# Mutating a minibinder against a Rhizobium DUF982 protein

The target is a DUF982 domain-containing protein from Rhizobium.

Target sequence: MDMKIWKLSVTLEVPARGEYRVVWSALEALDCLMSNWRGDGGVLHRQALNACLAVLDNGRPTDFARDAFIAAADESHIAIRPPRSA

Starting binder sequence: SKEELLEILKAVRKVIKRKYERAKKNGDASPDYIKHLAMMLKRIERKIEELEEEIEEEEEEEEEEEEEN

Predicted starting complex, target first:
């Protein structure tokens, strides 16, 4: 289900420095990765895009996308703040 | 590479467009979900266009450098 949210959010510094967005789902993560990403992206950015697609298209567990999304943010040096609980 | 990213974004567009069309036909999907998919489609298409333009500009710069040499 595309609207299913994670138990813990990912709060990251996008689209600009000093601005934070709270992300709760693979769909929202996909939007960040393709639209609001600060940086050139690399291997983990591509893996995160594919992970989000796997959740949305192939029914993979939604936490698969969350883990990949965090790794991509680390690769691009995008700050992550403590998560919120759903 | 930019070409690899472009291929991935085209795959994203295909999936989101299919979900958008299915959601509009089913009638059970929430209006907010449909609006979000439509917004994402606009963003995806803009990003694809920008990336295609960047690839073309790089090819033109390479051609201009070769002609100058």
């Amino acid at each position: 289900m595309d609207m299913k949210i994670w138990k813990l959010s990912v709060t990251l510094e996008v689209p600009a420095r000093g601005e934070y967005r709270v992300v709760w789902s693979a769909l929202e993560a996909l939007d960040c990765l393709m639209s609001n990403w600060r940086g050139d992206g690399g291997v983990l950015h591509r893996q995160a895009l594919n992970a989000c697609l796997a959740v949305l298209d192939n029914g993979r567990p939604t936490d698969f996308a969350r883990d990949a999304f965090i790794a991509a943010a680390d690769e691009s040096h995008i700050a992550i703040r403590p998560p919120r609980s759903a | 590479s930019k070409e690899e990213l472009l291929e991935i974004l085209k795959a994203v567009r295909k999936v989101i467009k299919r979900k958008y069309e299915r959601a509009k036909k089913n009638g059970d999907a929430s209006p907010d979900y449909i609006k979000h998919l439509a917004m994402m489609l606009k963003r995806i298409e803009r990003k694809i266009e920008e990336l295609e333009e960047e690839i073309e500009e790089e090819e033109e710069e390479e051609e201009e450098e070769e002609e100058e040499n």

All structures and changes in binding are computed predictions, unconfirmed by measurement.

## Helix 1 and the target's R46 and L49

Round 1 assesses I8->T and I16->L in helix 1; the binder is predicted to outperform the starting design. The smaller T8 keeps the target's L49 but leaves its R46. L16 settles against the target's M34, where I16 only grazed nearby leucines. Better hydrophobic fit may explain the gain, though neither mutation is tested alone. Both carry forward.

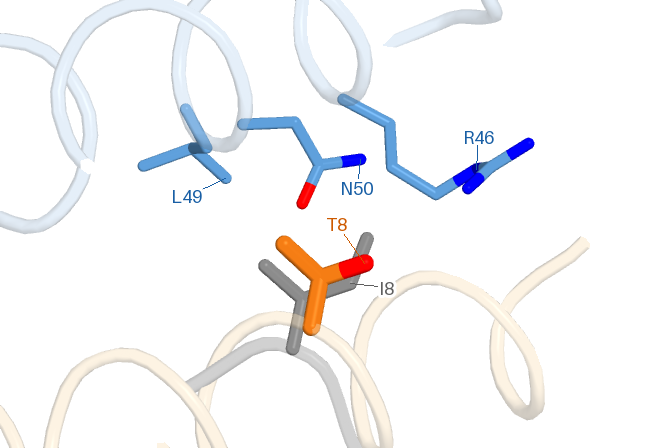
I8->T beside target R46, L49 and N50, with the old side chain gray, the new one orange and target residues blue. Only one of the repeated predictions is pictured each time, with dashes for its possible hydrogen bonds; only those that persist from model to model count as bonds in the text.

When E4->K, L9->Y and K14->R are applied in round 2, binding is expected to strengthen. Position 9 shifts from the target's M34 to its L49, while position 14 stays off the interface. K4 trades a salt bridge with the target's R46 for a like-charge encounter, so the aromatic packing of Y9 may outweigh an electrostatic cost. All three are kept.

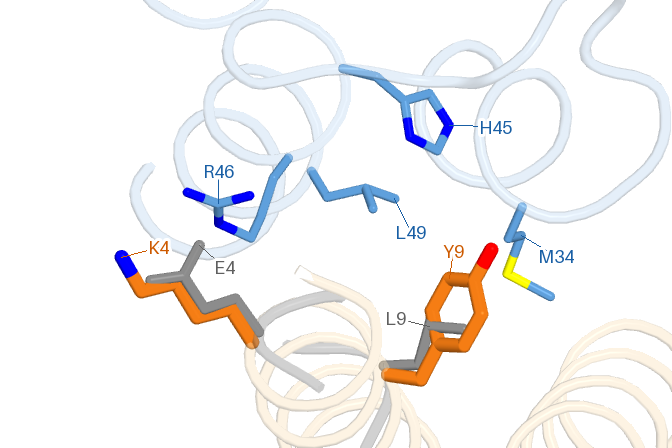
E4->K and L9->Y with target M34, H45, R46 and L49.

## Helix 2 and the target's hydrophobic patch

Think of round 3, K47->H and E49->R in helix 2, as a predicted downgrade. K47 rests against the target's S35, whereas H47 hydrogen-bonds to the backbone of its M34. Binder position 49 makes no lasting contact either way. The contacts do not readily explain the loss, and the pair is dropped.

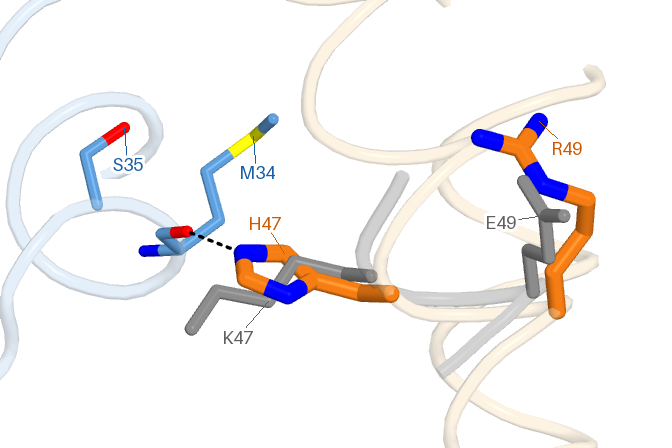
K47->H and E49->R with target M34 and S35.

By the model's reckoning, round 4's variant, L5->D, Y33->M and R43->T, binds about as well as the best design so far. In helix 2, M33 loses tyrosine's hydrogen bond to target D2, and T43 swaps a salt bridge with target D31 for contact with M34. A new salt bridge from D5 to target R46 may compensate. None is kept.

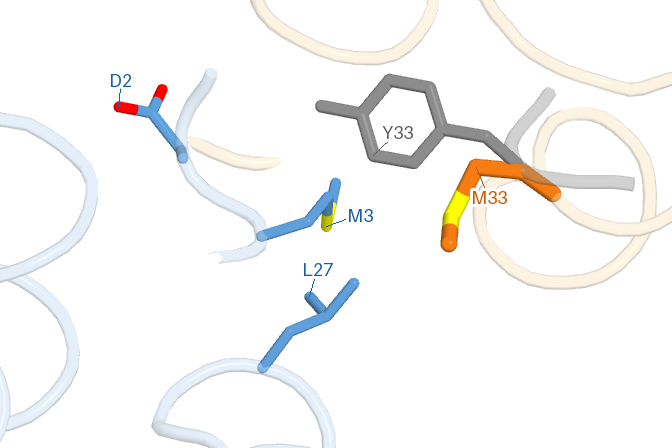
Y33->M with target D2, M3 and L27.

Introducing V12->A and Y33->F in round 5 is predicted to lower binding. In helix 1, V12 spans the target's L30 and L53, but alanine reaches only L53. F33 lacks the hydroxyl that bonded to target D2. Round 4 tolerated losing that bond, which makes the shortened position 12 the likelier cause. Both are discarded.

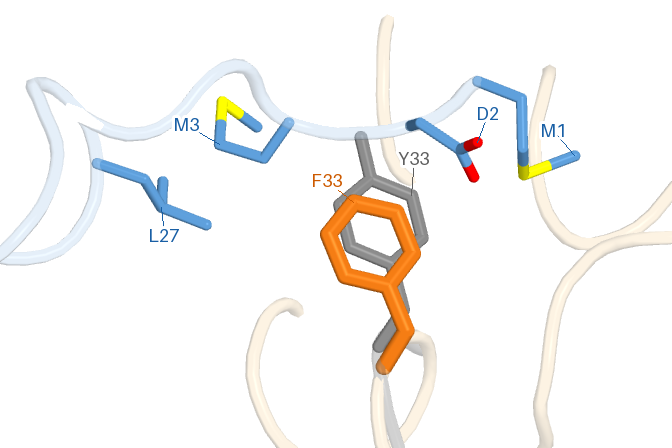
Y33->F with target M1, D2, M3 and L27.

Round 6 assesses A11->G, K35->R and K47->H; the binder is predicted to underperform the best design so far. Position 11 still just brushes target L53, binder position 35 stays out of contact, and H47 again leaves target S35 for the M34 backbone. That shift, or glycine loosening helix 1, could be responsible. Nothing carries forward.

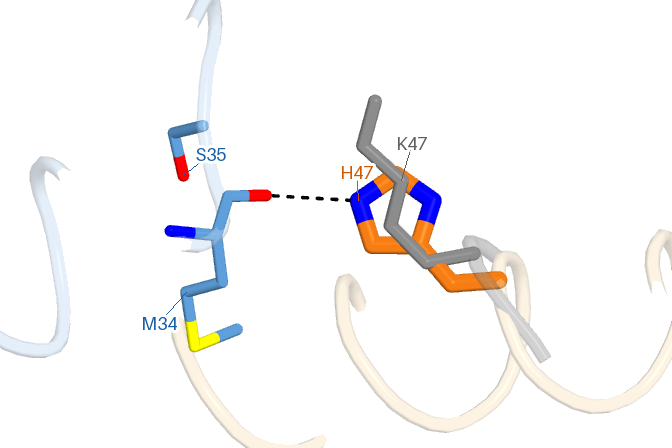
K47->H with target M34 and S35.

When V12->A, H36->L and K47->H are applied in round 7, predicted binding weakens sharply. A12 loses target L30, L36 keeps target L27 but cannot hydrogen-bond to D31, and H47 hardly reaches the target. The binder's K19 also parts from target D2. Losses on both helices probably add up, and the set is dropped.

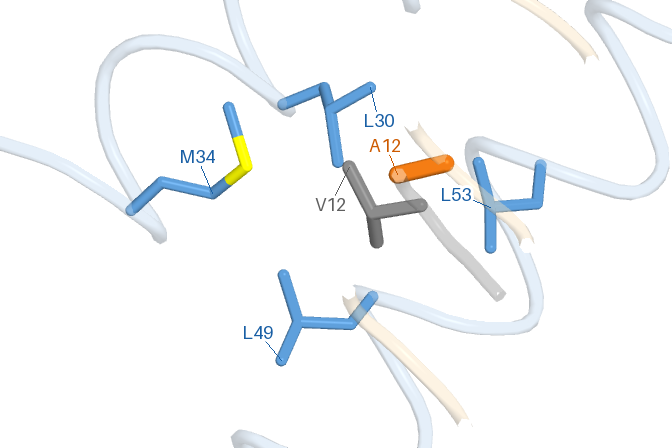
V12->A with target L30, M34, L49 and L53.

## Binder positions 8 and 12

Think of round 8, L5->V, T8->S and K47->E, as a large predicted downgrade. V5 gives up already faint contacts. T8 lies against target R46 and L49 in the best design so far, but serine, one methyl smaller, only skims L49 and N50. E47 leaves target S35, and the binder's K19 loses target D2. The cause cannot be pinned on one mutation, and none is kept.

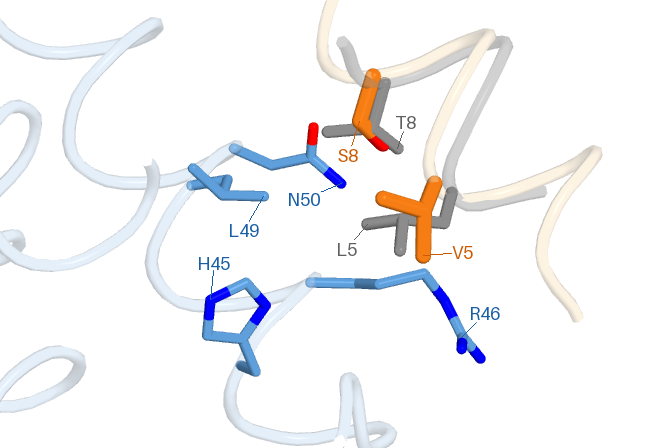
T8->S and L5->V with target H45, R46, L49 and N50.

By the model's reckoning, round 9's V12->A and K47->H variant is a much weaker binder than the best design so far. A12 again loses target L30 and H47 leaves target S35, while the binder's T8 and M40 lose target R46 and M34, respectively. The pair thus produces a large drop even without round 7's H36->L. It is set aside.

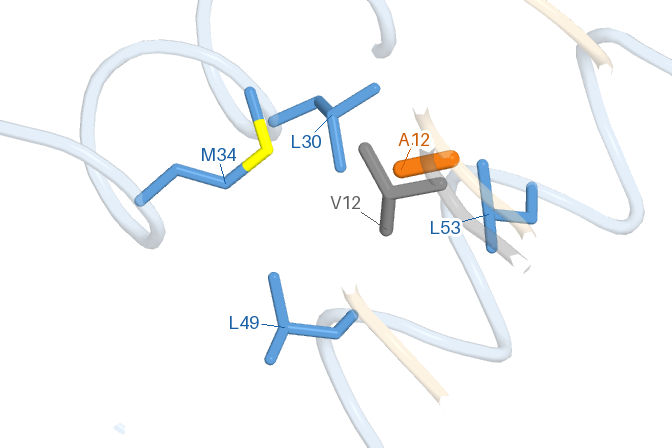
V12->A with target L30, M34, L49 and L53.

Introducing T8->V, N26->D and I44->A in round 10 is expected to leave binding intact. Valine, shaped like threonine, keeps target R46 and L49 and adds N50, suggesting that position 8 needs no hydroxyl. D26 sits in a loop off the interface. A44 in helix 2 nearly lets go of target M34, which the binder's Y9 now touches, perhaps compensating. The mutations are not adopted.

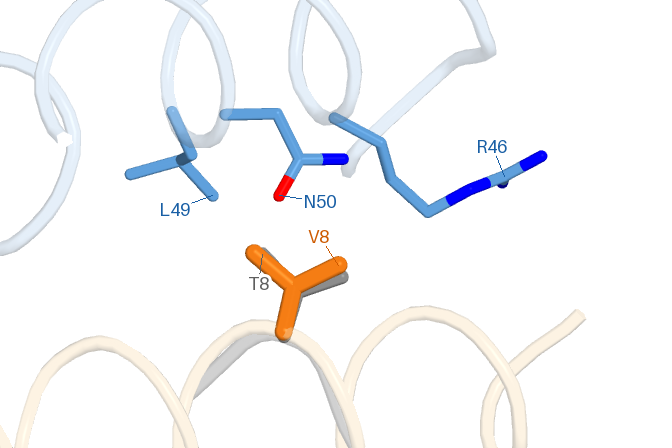
T8->V with target R46, L49 and N50.

## Around the target's D31, M34 and L53

Round 11 assesses V15->I, Y33->M and R43->S; the binder is predicted to underperform the best design so far. I15 in helix 1 meets target L53 and D57 just as valine did. M33 and the binder's K19 both lose target D2, and S43 gives up the salt bridge to target D31 for only glancing contacts. These unreplaced polar interactions may account for the decline. All three are dropped.

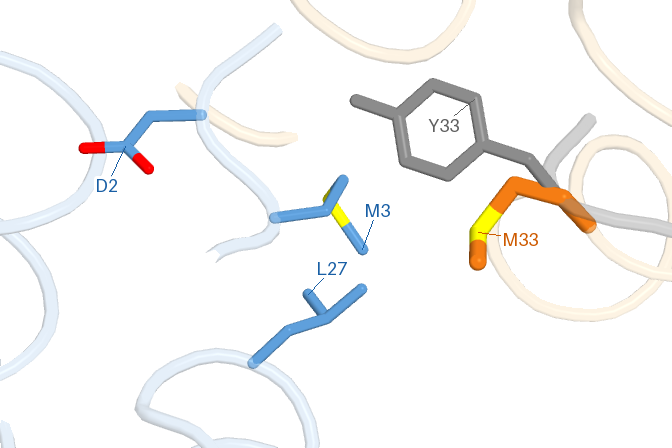
Y33->M with target D2, M3 and L27.

When A11->G and R43->T are applied in round 12, predicted binding stays about the same. G11 remains marginal at target L53. T43 loses the salt bridge to target D31 but leans on its M34 and S35, so packing can apparently substitute for the charge pair. The tolerated glycine also points toward K47->H as round 6's problem. Neither mutation is kept.

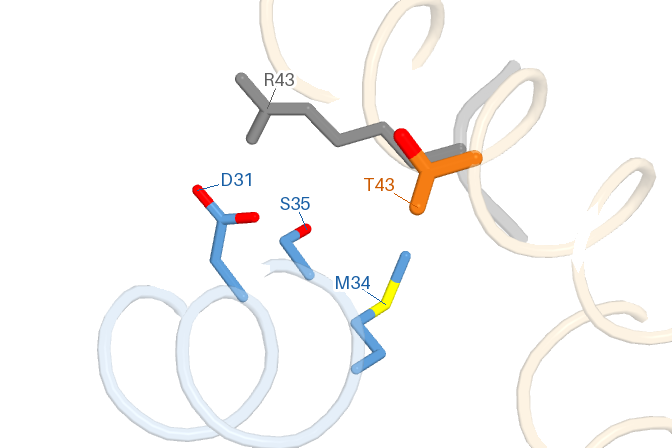
R43->T with target D31, M34 and S35.

Think of round 13, T8->M and V12->M, as a steep downgrade in modelled binding. M8 exchanges target R46 for N50, and M12 adds target L49 to valine's contacts. Meanwhile the binder's K4 loses target R46 and its Y9 loses target L49. Two long side chains may crowd this face of helix 1 and displace their neighbours. Both are rejected.

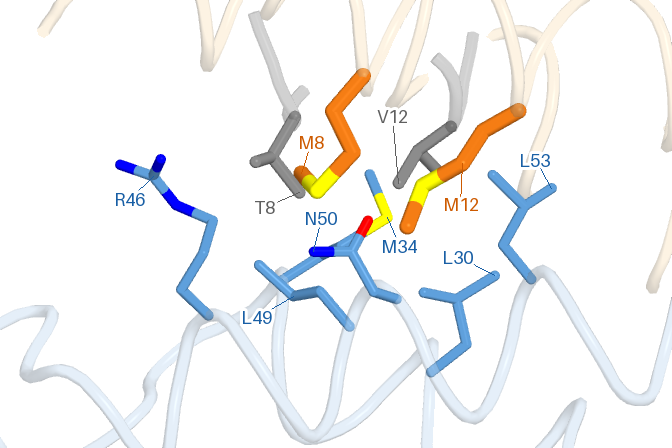
V12->M and T8->M with target L30, M34, R46, L49, N50 and L53.

By the model's reckoning, round 14's variant, Y33->M, I44->A and K47->H, roughly matches the best design so far. M33 holds only target L27, A44 withdraws from target M34, H47 bonds to that residue's backbone, and the binder's K19 loses target D2. New contacts from the binder's Y9 and V12 to M34 may offset this. K47->H therefore does not always bring a loss, but nothing carries forward.

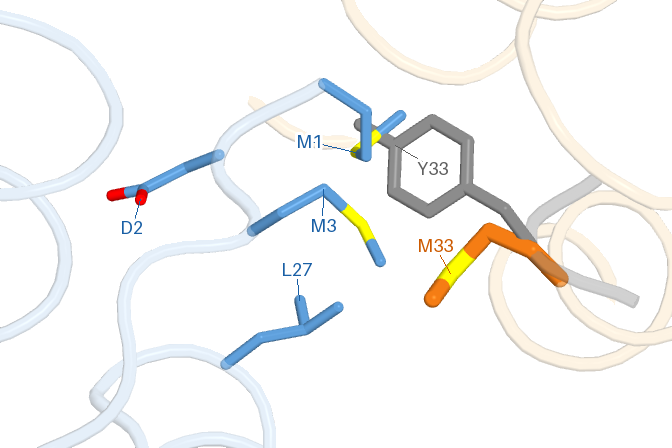
Y33->M with target M1, D2, M3 and L27.

Introducing Y9->A and I44->P in round 15 is predicted to lower binding greatly. A9 cannot reach target L49. P44 still touches target M34, but the binder's M40 no longer does. Proline lacks the backbone NH that a helix relies on, so a distorted helix 2 may compound the missing ring. Both are discarded.

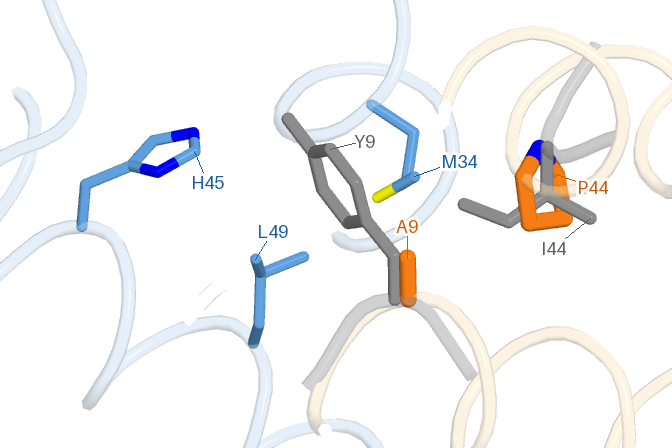
I44->P and Y9->A with target M34, H45 and L49.

## Near the target's N terminus

When K4->R and K19->N are applied in round 16, binding is expected to weaken greatly. R4 sits by target R46 much as lysine did. K19 in helix 1 forms a salt bridge with target D2 and a hydrogen bond to the target's L56 backbone. The short, neutral N19 does neither, and the binder's Y33 also loses its bond to D2. Position 19 is the likelier cause, and neither mutation is kept.

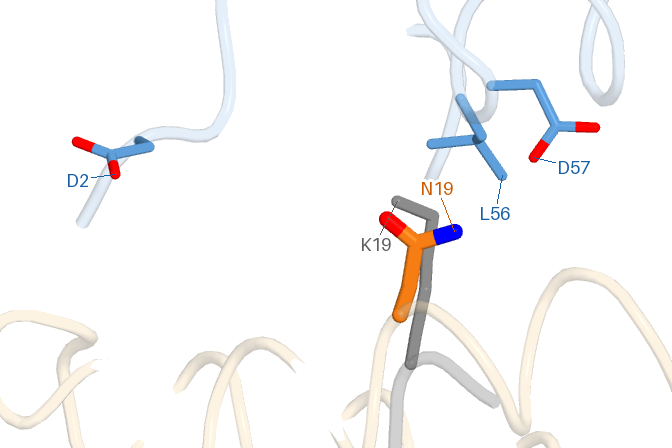
K19->N with target D2, L56 and D57.

Round 17 assesses Y33->H and R43->Y; the binder is predicted to fall far below the best design so far. The smaller, more polar H33 only grazes target D2, M3 and L27, while Y43 trades the salt bridge with target D31 for contact with S35. Helix 2 plausibly loosens at both sites, and the pair is dropped.

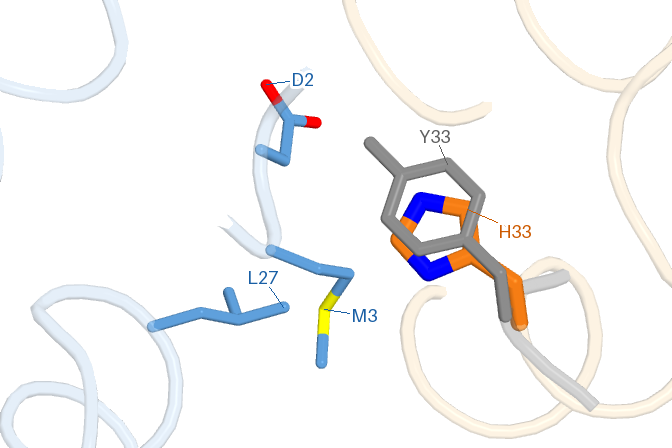
Y33->H with target D2, M3 and L27.

## The whole interface

The overall best is the round 2 design, carrying E4->K, I8->T, L9->Y, K14->R and I16->L. It is predicted to bind far better than the start, with a confidently modelled interface.

Final binder sequence: SKEKLLETYKAVRRVLKRKYERAKKNGDASPDYIKHLAMMLKRIERKIEELEEEIEEEEEEEEEEEEEN

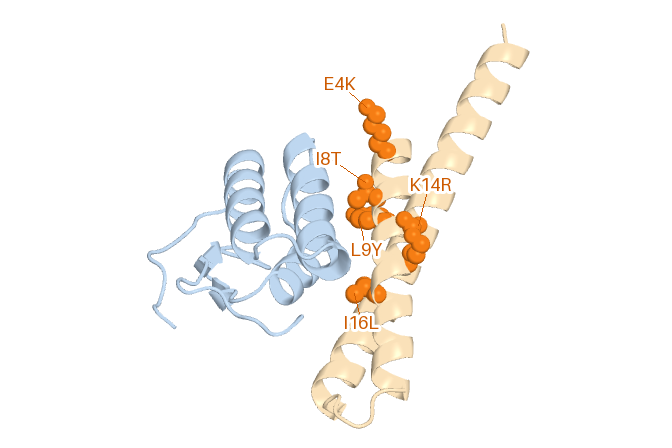
The final complex, with the target pale blue, the binder pale orange and side chains that differ from the start as orange spheres.

The predictions favor two helices laying closely fitted side chains over the target's L27, L30, M34, L49 and L53, with polar contacts around the rim. Because mutations came in groups, preferences at single positions are inferences.

On the binder's helix 1, they favor compact, branched threonine or valine at 8, tyrosine at 9, valine at 12 and 15, and leucine at 16. Position 19 suits a long, positive lysine that reaches target D2 and the L56 backbone. The binder's R18 pairs with target D57 but is never varied.

On helix 2, the binder's M40, also unvaried, covers the hydrophobic patch, and H36 hydrogen-bonds to target D31. The predictions favor tyrosine at 33, arginine or threonine at 43 and lysine at 47, although methionine at 33, alanine in place of I44 and, in one combination, histidine at 47 are tolerated.

They argue against shrinking positions 8, 9, 12 or 19, placing methionines at both 8 and 12, pairing histidine at 33 with tyrosine at 43, and putting proline at 44 or glutamate at 47.